# A nanobody against a bacterial HIT domain-containing protein

Our target was a bacterial HIT domain-containing protein: MSAGEIPVEFVFESSNLFAIKDIAPQAPTHILIIPKAHHENAAELSVNAPGVLSEMHGAAAKIAVDLNLDGYRSVFNTGASAGQSVFHAHLHILSGRPFAWPPG

Our starting nanobody, numbered sequentially like the target, was: EVQLVESGGGLVQPGGSLRLSCAASRFSFSFYFMSWVRQAPGKGLEWIGRIYLDGVTEYNPSLKSLVTISRDNSKNTLYLQMNSLRAEDTATYYCATEYLSDSVGGFAYWGQGTTVTVSS

Co-folded model of the target and the binder:
């Protein structure tokens, strides 16, 4: 845990979503796309708010165009064993370096 | 520079109630998950609860019946209502924001705290 003064850099906002840069980026571009309404994970989004889930992927596409990204990896971590530590759904957008298999 | 200022602490009798406030400034308060955390003298930090952007709350199960968290985004203010206070609720109470990163946990910004003393 750390207590620090780190400003959040907003990338995108709409009525249902916002996007920010991850404060601990894992790639030269690391953006989080976040629904304003609370859903624990993407599985809940797919059942309870499929329109919002679709909008999140649309926002990723728009951000990719606006930032002139060549390609990007979209990641949802679902559950603690898959690396989710913030239990509010968020979509990671990673770009700017080679991505390989295995992911991670 | 982000600023969070807690207020409303003081001396209260057992069984009493207090409402704490957290005034936020110099950031977009409405886009942050907010938490209340406390630290009793000589103890570690204890998470009280969290409120999401849309008003949904989650609480520490051991405190759920004693506390209510709310927010007023138009006033950039977070609240903690505490009822049926006991001596063990004596602590410094902090409001905080949380990181939205899966690779870094914990609280990004927090205040200086306000002290609640529960004593007869």
């Amino acid at each position: 845990m750390s207590a620090g003064e780190i400003p959040v850099e907003f990338v995108f906002e709409s009525s249902n979503l916002f996007a920010i840069k991850d404060i601990a980026p894992q790639a030269p571009t690391h953006i989080l796309i976040i629904p304003k309404a609370h859903h624990e994970n993407a599985a809940e989004l797919s059942v309870n708010a499929p329109g919002v889930l679709s909008e999140m992927h649309g926002a990723a596409a728009k951000i990719a165009v606006d930032l002139n990204l060549d390609g990007y990896r979209s990641v949802f971590n679902t559950g603690a064993s898959a690396g989710q530590s913030v239990f509010h759904a968020h979509l990671h957008i990673l770009s700017g370096r080679p991505f390989a298999w295995p992911p991670g | 520079e982000v600023q969070l200022v807690e207020s409303g602490g003081g001396l209260v009798q057992p069984g009493g109630s207090l409402r704490l406030s957290c005034a936020a400034s110099r950031f977009s308060f409405s886009f942050y998950f907010m938490s209340w955390v406390r630290q009793a003298p000589g103890k570690g930090l204890e998470w009280i609860g969290r409120i999401y952007l849309d008003g949904v709350t989650e609480y520490n199960p051991s405190l759920k019946s004693l506390v209510t968290i709310s927010r007023d985004n138009s006033k950039n203010t977070l609240y903690l209502q505490m009822n049926s206070l006991r001596a063990e609720d004596t602590a410094t109470y902090y409001c905080a924001t949380e990181y939205l990163s899966d690779s870094v946990g914990g609280f990004a910004y927090w205040g200086q705290g306000t002290t609640v003393t529960v004593s007869s």

Every structure here was modelled, and every binding outcome was predicted rather than measured.

## Across the three binding loops

With Y99->H in the nanobody's CDR3, predicted binding held steady. Histidine lay against the target's I23 just as tyrosine had, although the binder's V104 lost touch with target A24. The smaller ring was apparently an adequate replacement but offered no advantage, so the starting sequence remained the parent, the best design so far and the basis for the next.

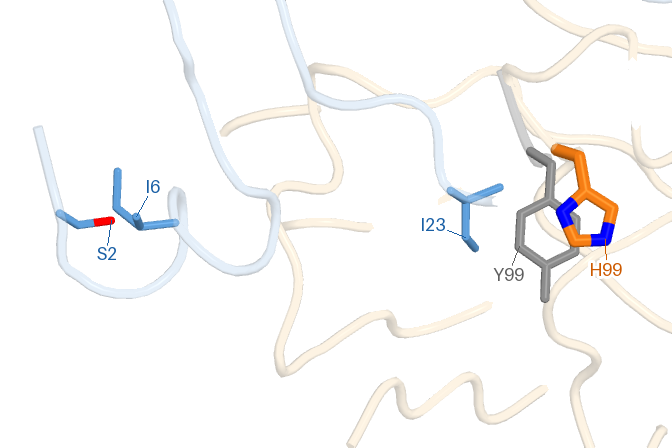
Binder substitution Y99->H, with the old side chain in gray, the new one in orange, and target residues S2, I6 and I23 in blue. The close-ups each come from a single predicted structure, whose polar contacts are dashed; the text goes by what most predictions agree on, which may be fewer bonds.

When S28->T in CDR1 and D54->G in CDR2 were made together, binding was expected to be far poorer. In the parent, S28 rested on target F10, while D54 sat against target A37 and H38 and hydrogen-bonded to the H38 backbone. The new design could not be placed reliably on the target, so we had no contacts to compare. Glycine may have removed a useful anchor and loosened the loop, but the threonine could also have contributed.

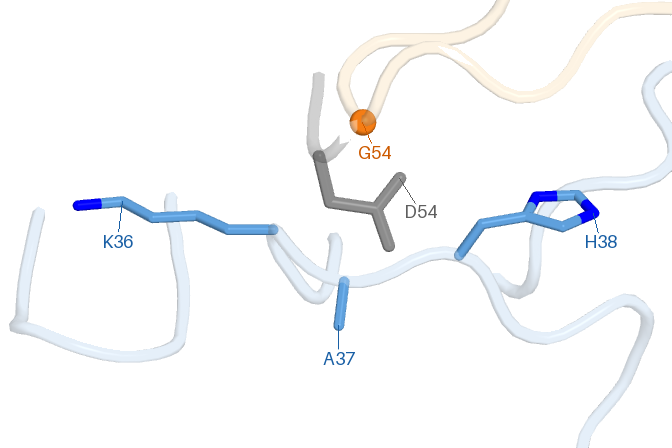
Binder substitution D54->G beside target K36, A37 and H38.

For S28->A in CDR1 with A108->G in CDR3, the prediction was better binding. Alanine 28 kept the contact with target F10, and position 108 went from grazing target G4 to grazing E5. Such small changes in contact did not explain the gain, and this design alone could not tell us which substitution mattered. Both were carried forward in the new parent.

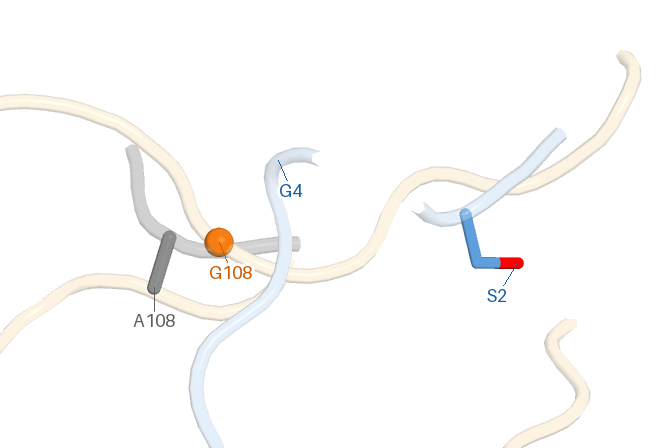
Binder substitution A108->G near target S2 and G4.

## The middle of CDR3

With Y99->V and D102->M, modelled binding weakened. In this parent, Y99 lay against target I23 and hydrogen-bonded to the backbone of target G4, whereas valine only brushed I23 and V86.

Now consider how much the binder's D102 had been doing. It made hydrogen bonds to target N77, S85, H90 and H92, and to the backbone of S85 and V86. Methionine lost those bonds, settling against target Q26, H30 and H92 and bonding to D22 through its own backbone. A carboxylate suits a pocket of hydrogen-bond donors much better than a greasy chain does, so this was the likelier cause, though the two substitutions were not separated. Neither was kept.

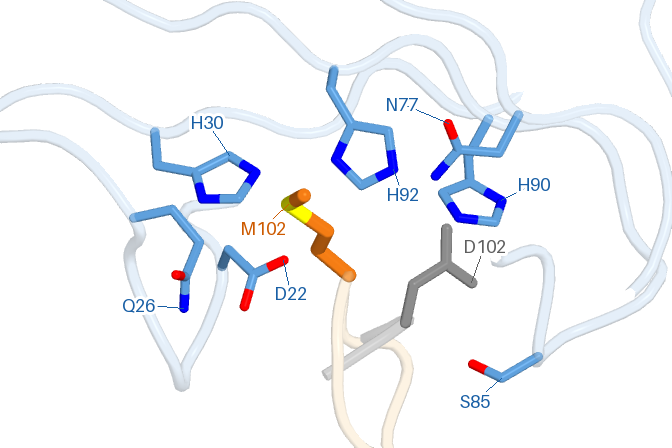
Binder substitution D102->M among target D22, Q26, H30, N77, S85, H90 and H92.

When S101->H was made next door, binding was likely to be poorer. Histidine preserved serine's hydrogen bond to target D22 and its contact with I23, and even added packing on D22 and A24 and a backbone bond to S85. But the binder's D102 lost a hydrogen bond to target S85 and its packing on H92, and binder V104 left target A24. The larger residue seemed to make its contacts at its neighbours' expense, and serine stayed.

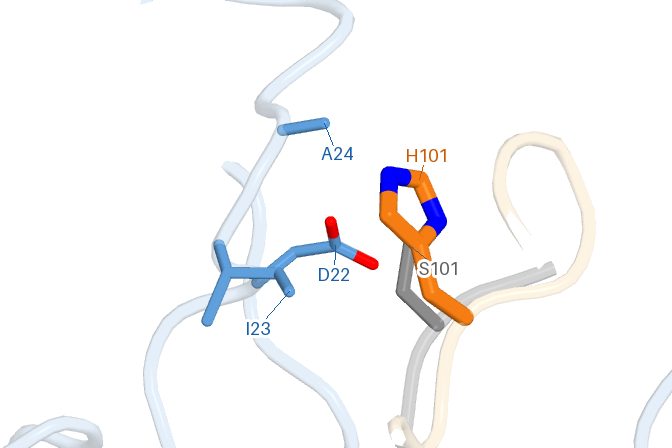
Binder substitution S101->H beside target D22, I23 and A24.

## CDR1 and the surface around target F10

For F31->L, the computed call was better binding. Leucine touched the same target residues as phenylalanine: F10, E13 and F18. The additions came elsewhere, as binder Y32 reached target F10 and binder Y99 packed against target I6. Perhaps a smaller side chain, still hydrophobic, let the surrounding loops settle closer. This design became the parent.

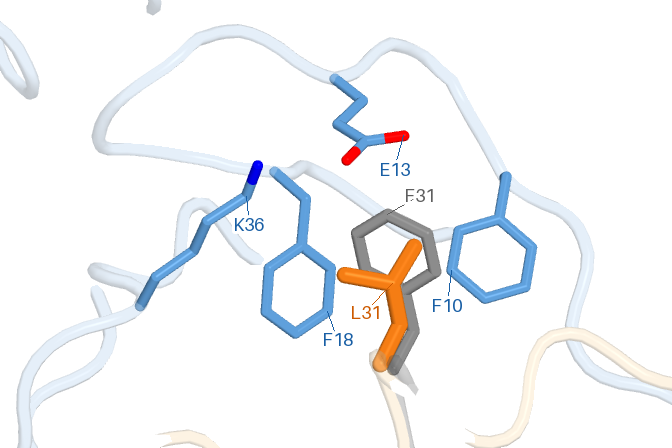
Binder substitution F31->L with target F10, E13, F18 and K36.

With L31->N at that same position, predicted binding weakened sharply. Where leucine had covered target F10, E13 and F18, the asparagine design gave no trustworthy bound arrangement. The two side chains are similar in size, which pointed to polarity as the problem: an amide gives up water on burial and gets little back from two phenylalanine rings. Leucine was retained.

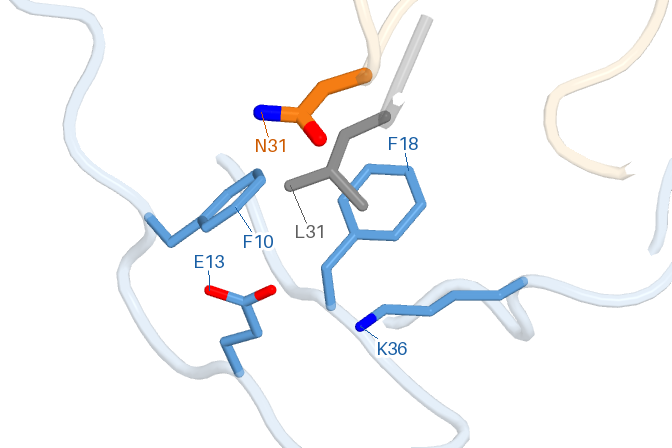
Binder substitution L31->N with target F10, E13, F18 and K36.

When A28->W was combined with G108->S in CDR3, binding was expected to be much poorer. Tryptophan packed against target F10, which alanine only skimmed in this parent. Serine brushed target A3, G4 and I6, where glycine had no lasting partner, and binder Y99 lost its hydrogen bond to the target's I6 backbone. Extra bulk at either site might have shifted the fit. More contact with F10 was evidently no guarantee of progress, and the parent stood.

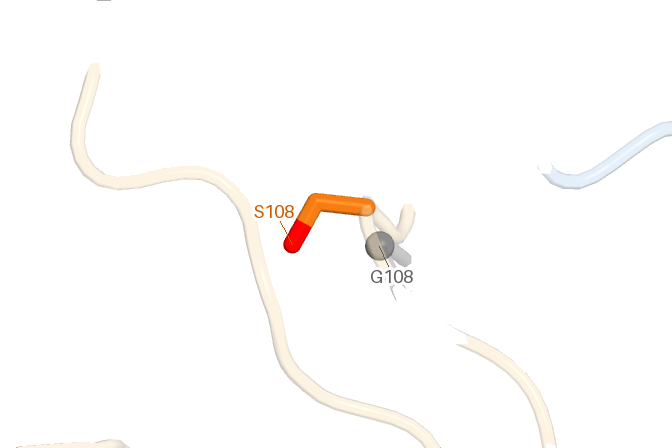
Binder substitution G108->S, with no target residue near enough to be drawn.

For Y32->I with E58->L in CDR2, the prediction was far worse binding. The tyrosine had spanned target V8 and F10, but isoleucine scarcely reached F10. Position 58 gave up a faint contact with target H38, and binder Y99 again lost its bond to the target's I6 backbone. Losing a broad ring over a hydrophobic patch was a plausible cause, although we could not exclude an effect of E58->L. Both were dropped.

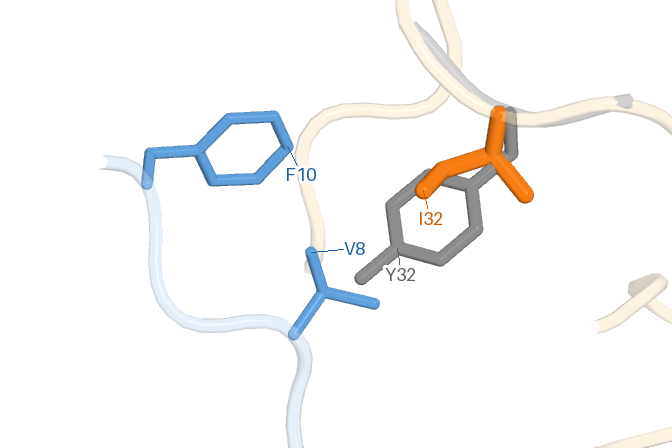
Binder substitution Y32->I beside target V8 and F10.

## From target V8 and F10 to H38 and H88

With Y32->D and D54->I, modelled binding fell steeply. No dependable complex emerged, so we could reason only from the parent. One substitution put a charge where tyrosine had covered the nonpolar target residues V8 and F10. The other put a hydrocarbon where aspartate had hydrogen-bonded to the backbone of target H38. Either mismatch might have been enough, and the parent was unchanged.

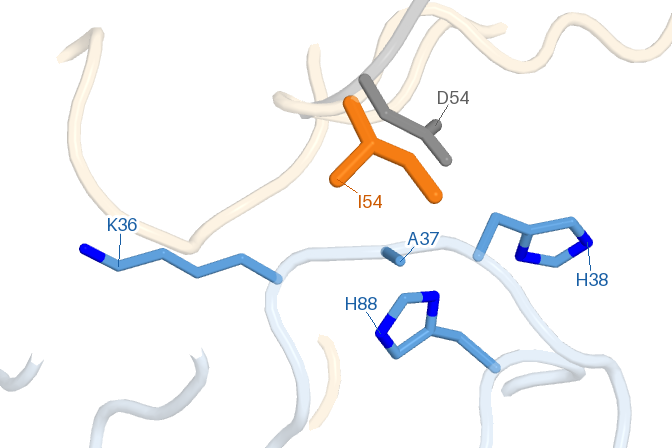
Binder substitution D54->I, overlaid on the parent's pose, with target K36, A37, H38 and H88.

When Y32->G and F33->L were made together, binding was likely to be far poorer. Glycine kept neither of tyrosine's contacts with target V8 and F10, and leucine merely grazed V86, where phenylalanine had lain against target V86 and H88. The binder's L31 also came away from target F10, E13 and F18. New contacts appeared, from binder F27 to target V8 and from binder D102 to target G83 and H90, but they did not compensate. Removing two adjacent rings seemed to unseat much of CDR1, and the design was set aside.

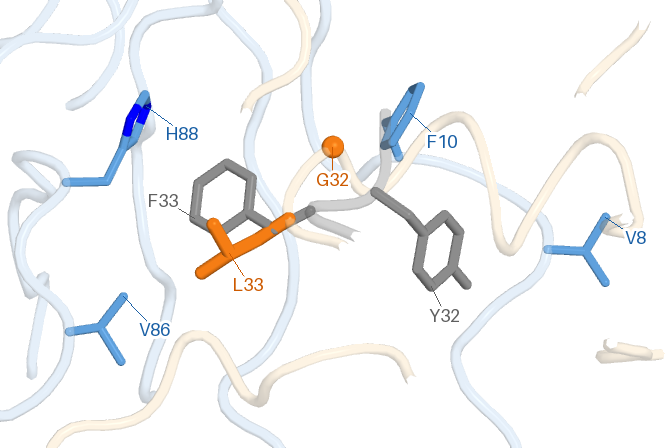
Binder substitutions Y32->G and F33->L with target V8, F10, V86 and H88.

## Along the length of CDR3

For S103->G, the computed call was essentially no difference. Serine had only lightly touched target A24 and Q26, and glycine made no persistent contact. That side chain apparently contributed little, even though it sat right beside D102. With nothing gained, the parent kept its serine.

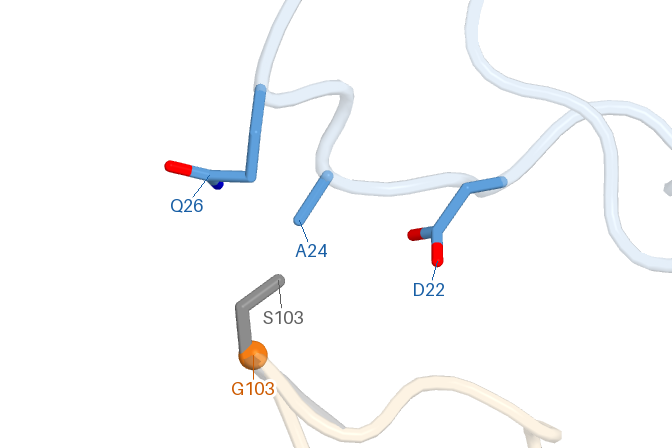
Binder substitution S103->G near target D22, A24 and Q26.

With Y99->L, predicted binding stayed about level. Leucine still leaned on target I6, but gave up tyrosine's contact with I23 and its hydrogen bond to the I6 backbone. Together with the earlier histidine, this suggested that some packing was enough at position 99. It also warned us against blaming that hydrogen bond for the setbacks in other designs that lost it. Tyrosine remained in the parent.

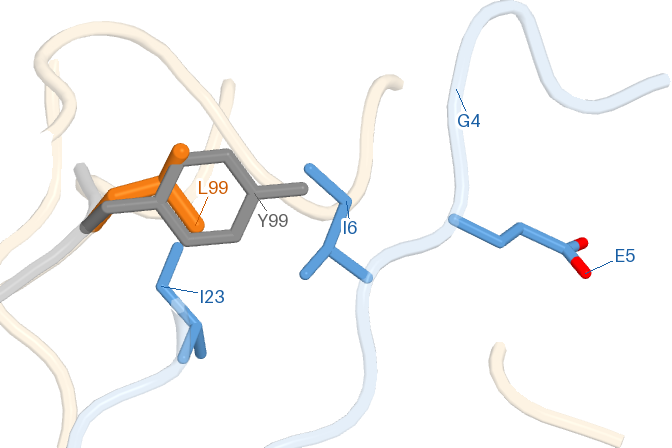
Binder substitution Y99->L with target G4, E5, I6 and I23.

When D102->H was made on its own, binding was expected to be far poorer. The aspartate's hydrogen bonds to target N77, S85, V86, H90 and H92 all disappeared. Histidine instead bonded with target D22, A24 and Q26 and rested against H30, while binder V104 lost target A24. Like methionine before it, this larger residue found other partners, which suggested that the original pocket called for a compact, negatively charged acceptor. Aspartate stayed.

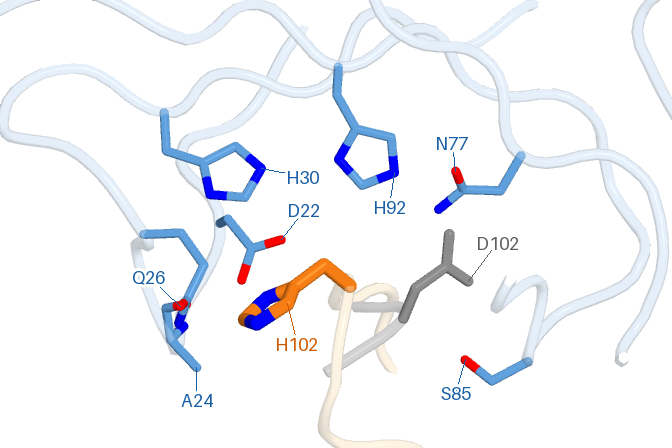
Binder substitution D102->H among target D22, A24, Q26, H30, N77, S85 and H92.

For G108->A, a return to the starting residue, the prediction was worse binding. Glycine had no stable target contact, and alanine just brushed target G4 and E5. The backbone of target I6 also switched its hydrogen bond from binder Y99 to binder Y109. Because this substitution came alone, it showed that glycine was favored in this parent and hinted that A108->G had contributed to the earlier gain. The benefit probably lay in room or backbone freedom for the loop, and glycine was kept.

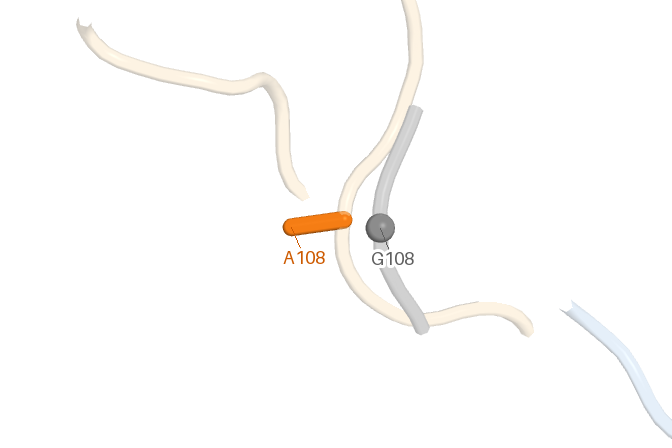
Binder substitution G108->A, with no target residue close enough to appear.

With L100->P, modelled binding weakened greatly. Leucine had nestled against target I34 and V86, whereas proline touched I20 and I34. Further along the binder's loop, S103 gained a hydrogen bond to target D22, but D102 lost both its hydrogen bond and its packing with target H92. Proline restricts the backbone, and it may have pulled the aspartate out of alignment. This substitution was not carried forward.

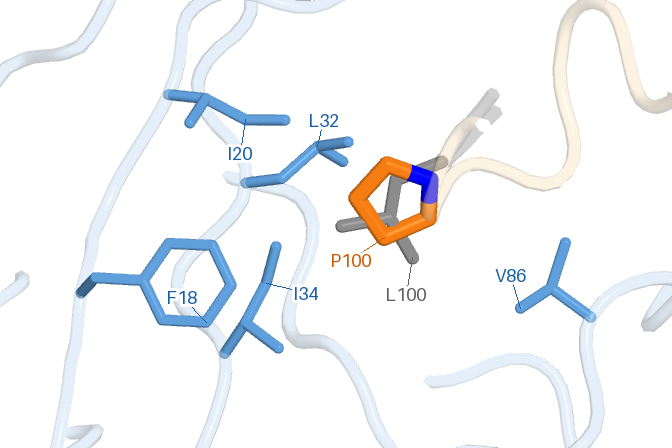
Binder substitution L100->P with target F18, I20, L32, I34 and V86.

## The whole interface

The best design overall carried S28->A, F31->L and A108->G, and was predicted to bind far better than the starting nanobody, with a confidently modelled interface.

Its sequence was: EVQLVESGGGLVQPGGSLRLSCAASRFAFSLYFMSWVRQAPGKGLEWIGRIYLDGVTEYNPSLKSLVTISRDNSKNTLYLQMNSLRAEDTATYYCATEYLSDSVGGFGYWGQGTTVTVSS

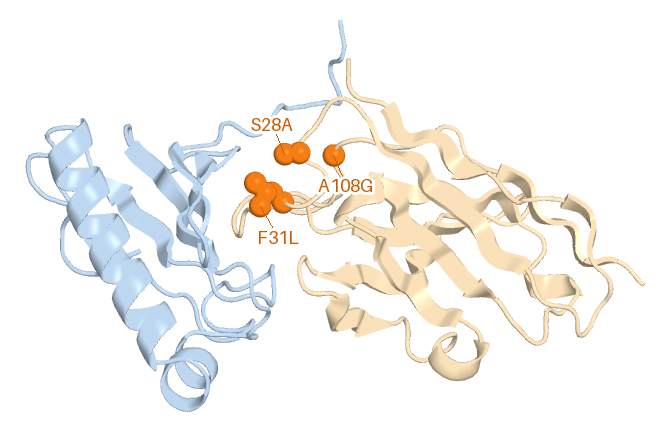
The final complex, with the target in pale blue, the binder in pale orange, and side chains that differ from the start as orange spheres.

So what did this target want from a binder? In CDR3, the predictions favored aspartate at 102, hydrogen-bonded into the pocket formed by target N77, S85, H90 and H92. They also favored residues that appeared to let the loop sit properly: leucine at 100 against target I34 and V86, a small serine at 101 bonded to target D22, and glycine at 108. Binder positions 99 and 103 were more forgiving.

In CDR1, the predictions favored hydrophobic cover for target V8, F10 and F18, with leucine the best residue tried at 31. They were also consistent with keeping a small residue at binder position 28, aromatic rings at 32 and 33, and aspartate at 54 in CDR2 to meet the backbone of target H38, although those positions were only ever changed in pairs. The things to avoid were a polar side chain at 31, proline at 100, added bulk at 101 or 108, and changes that won new contacts while disturbing the hydrogen bonds of the binder's D102.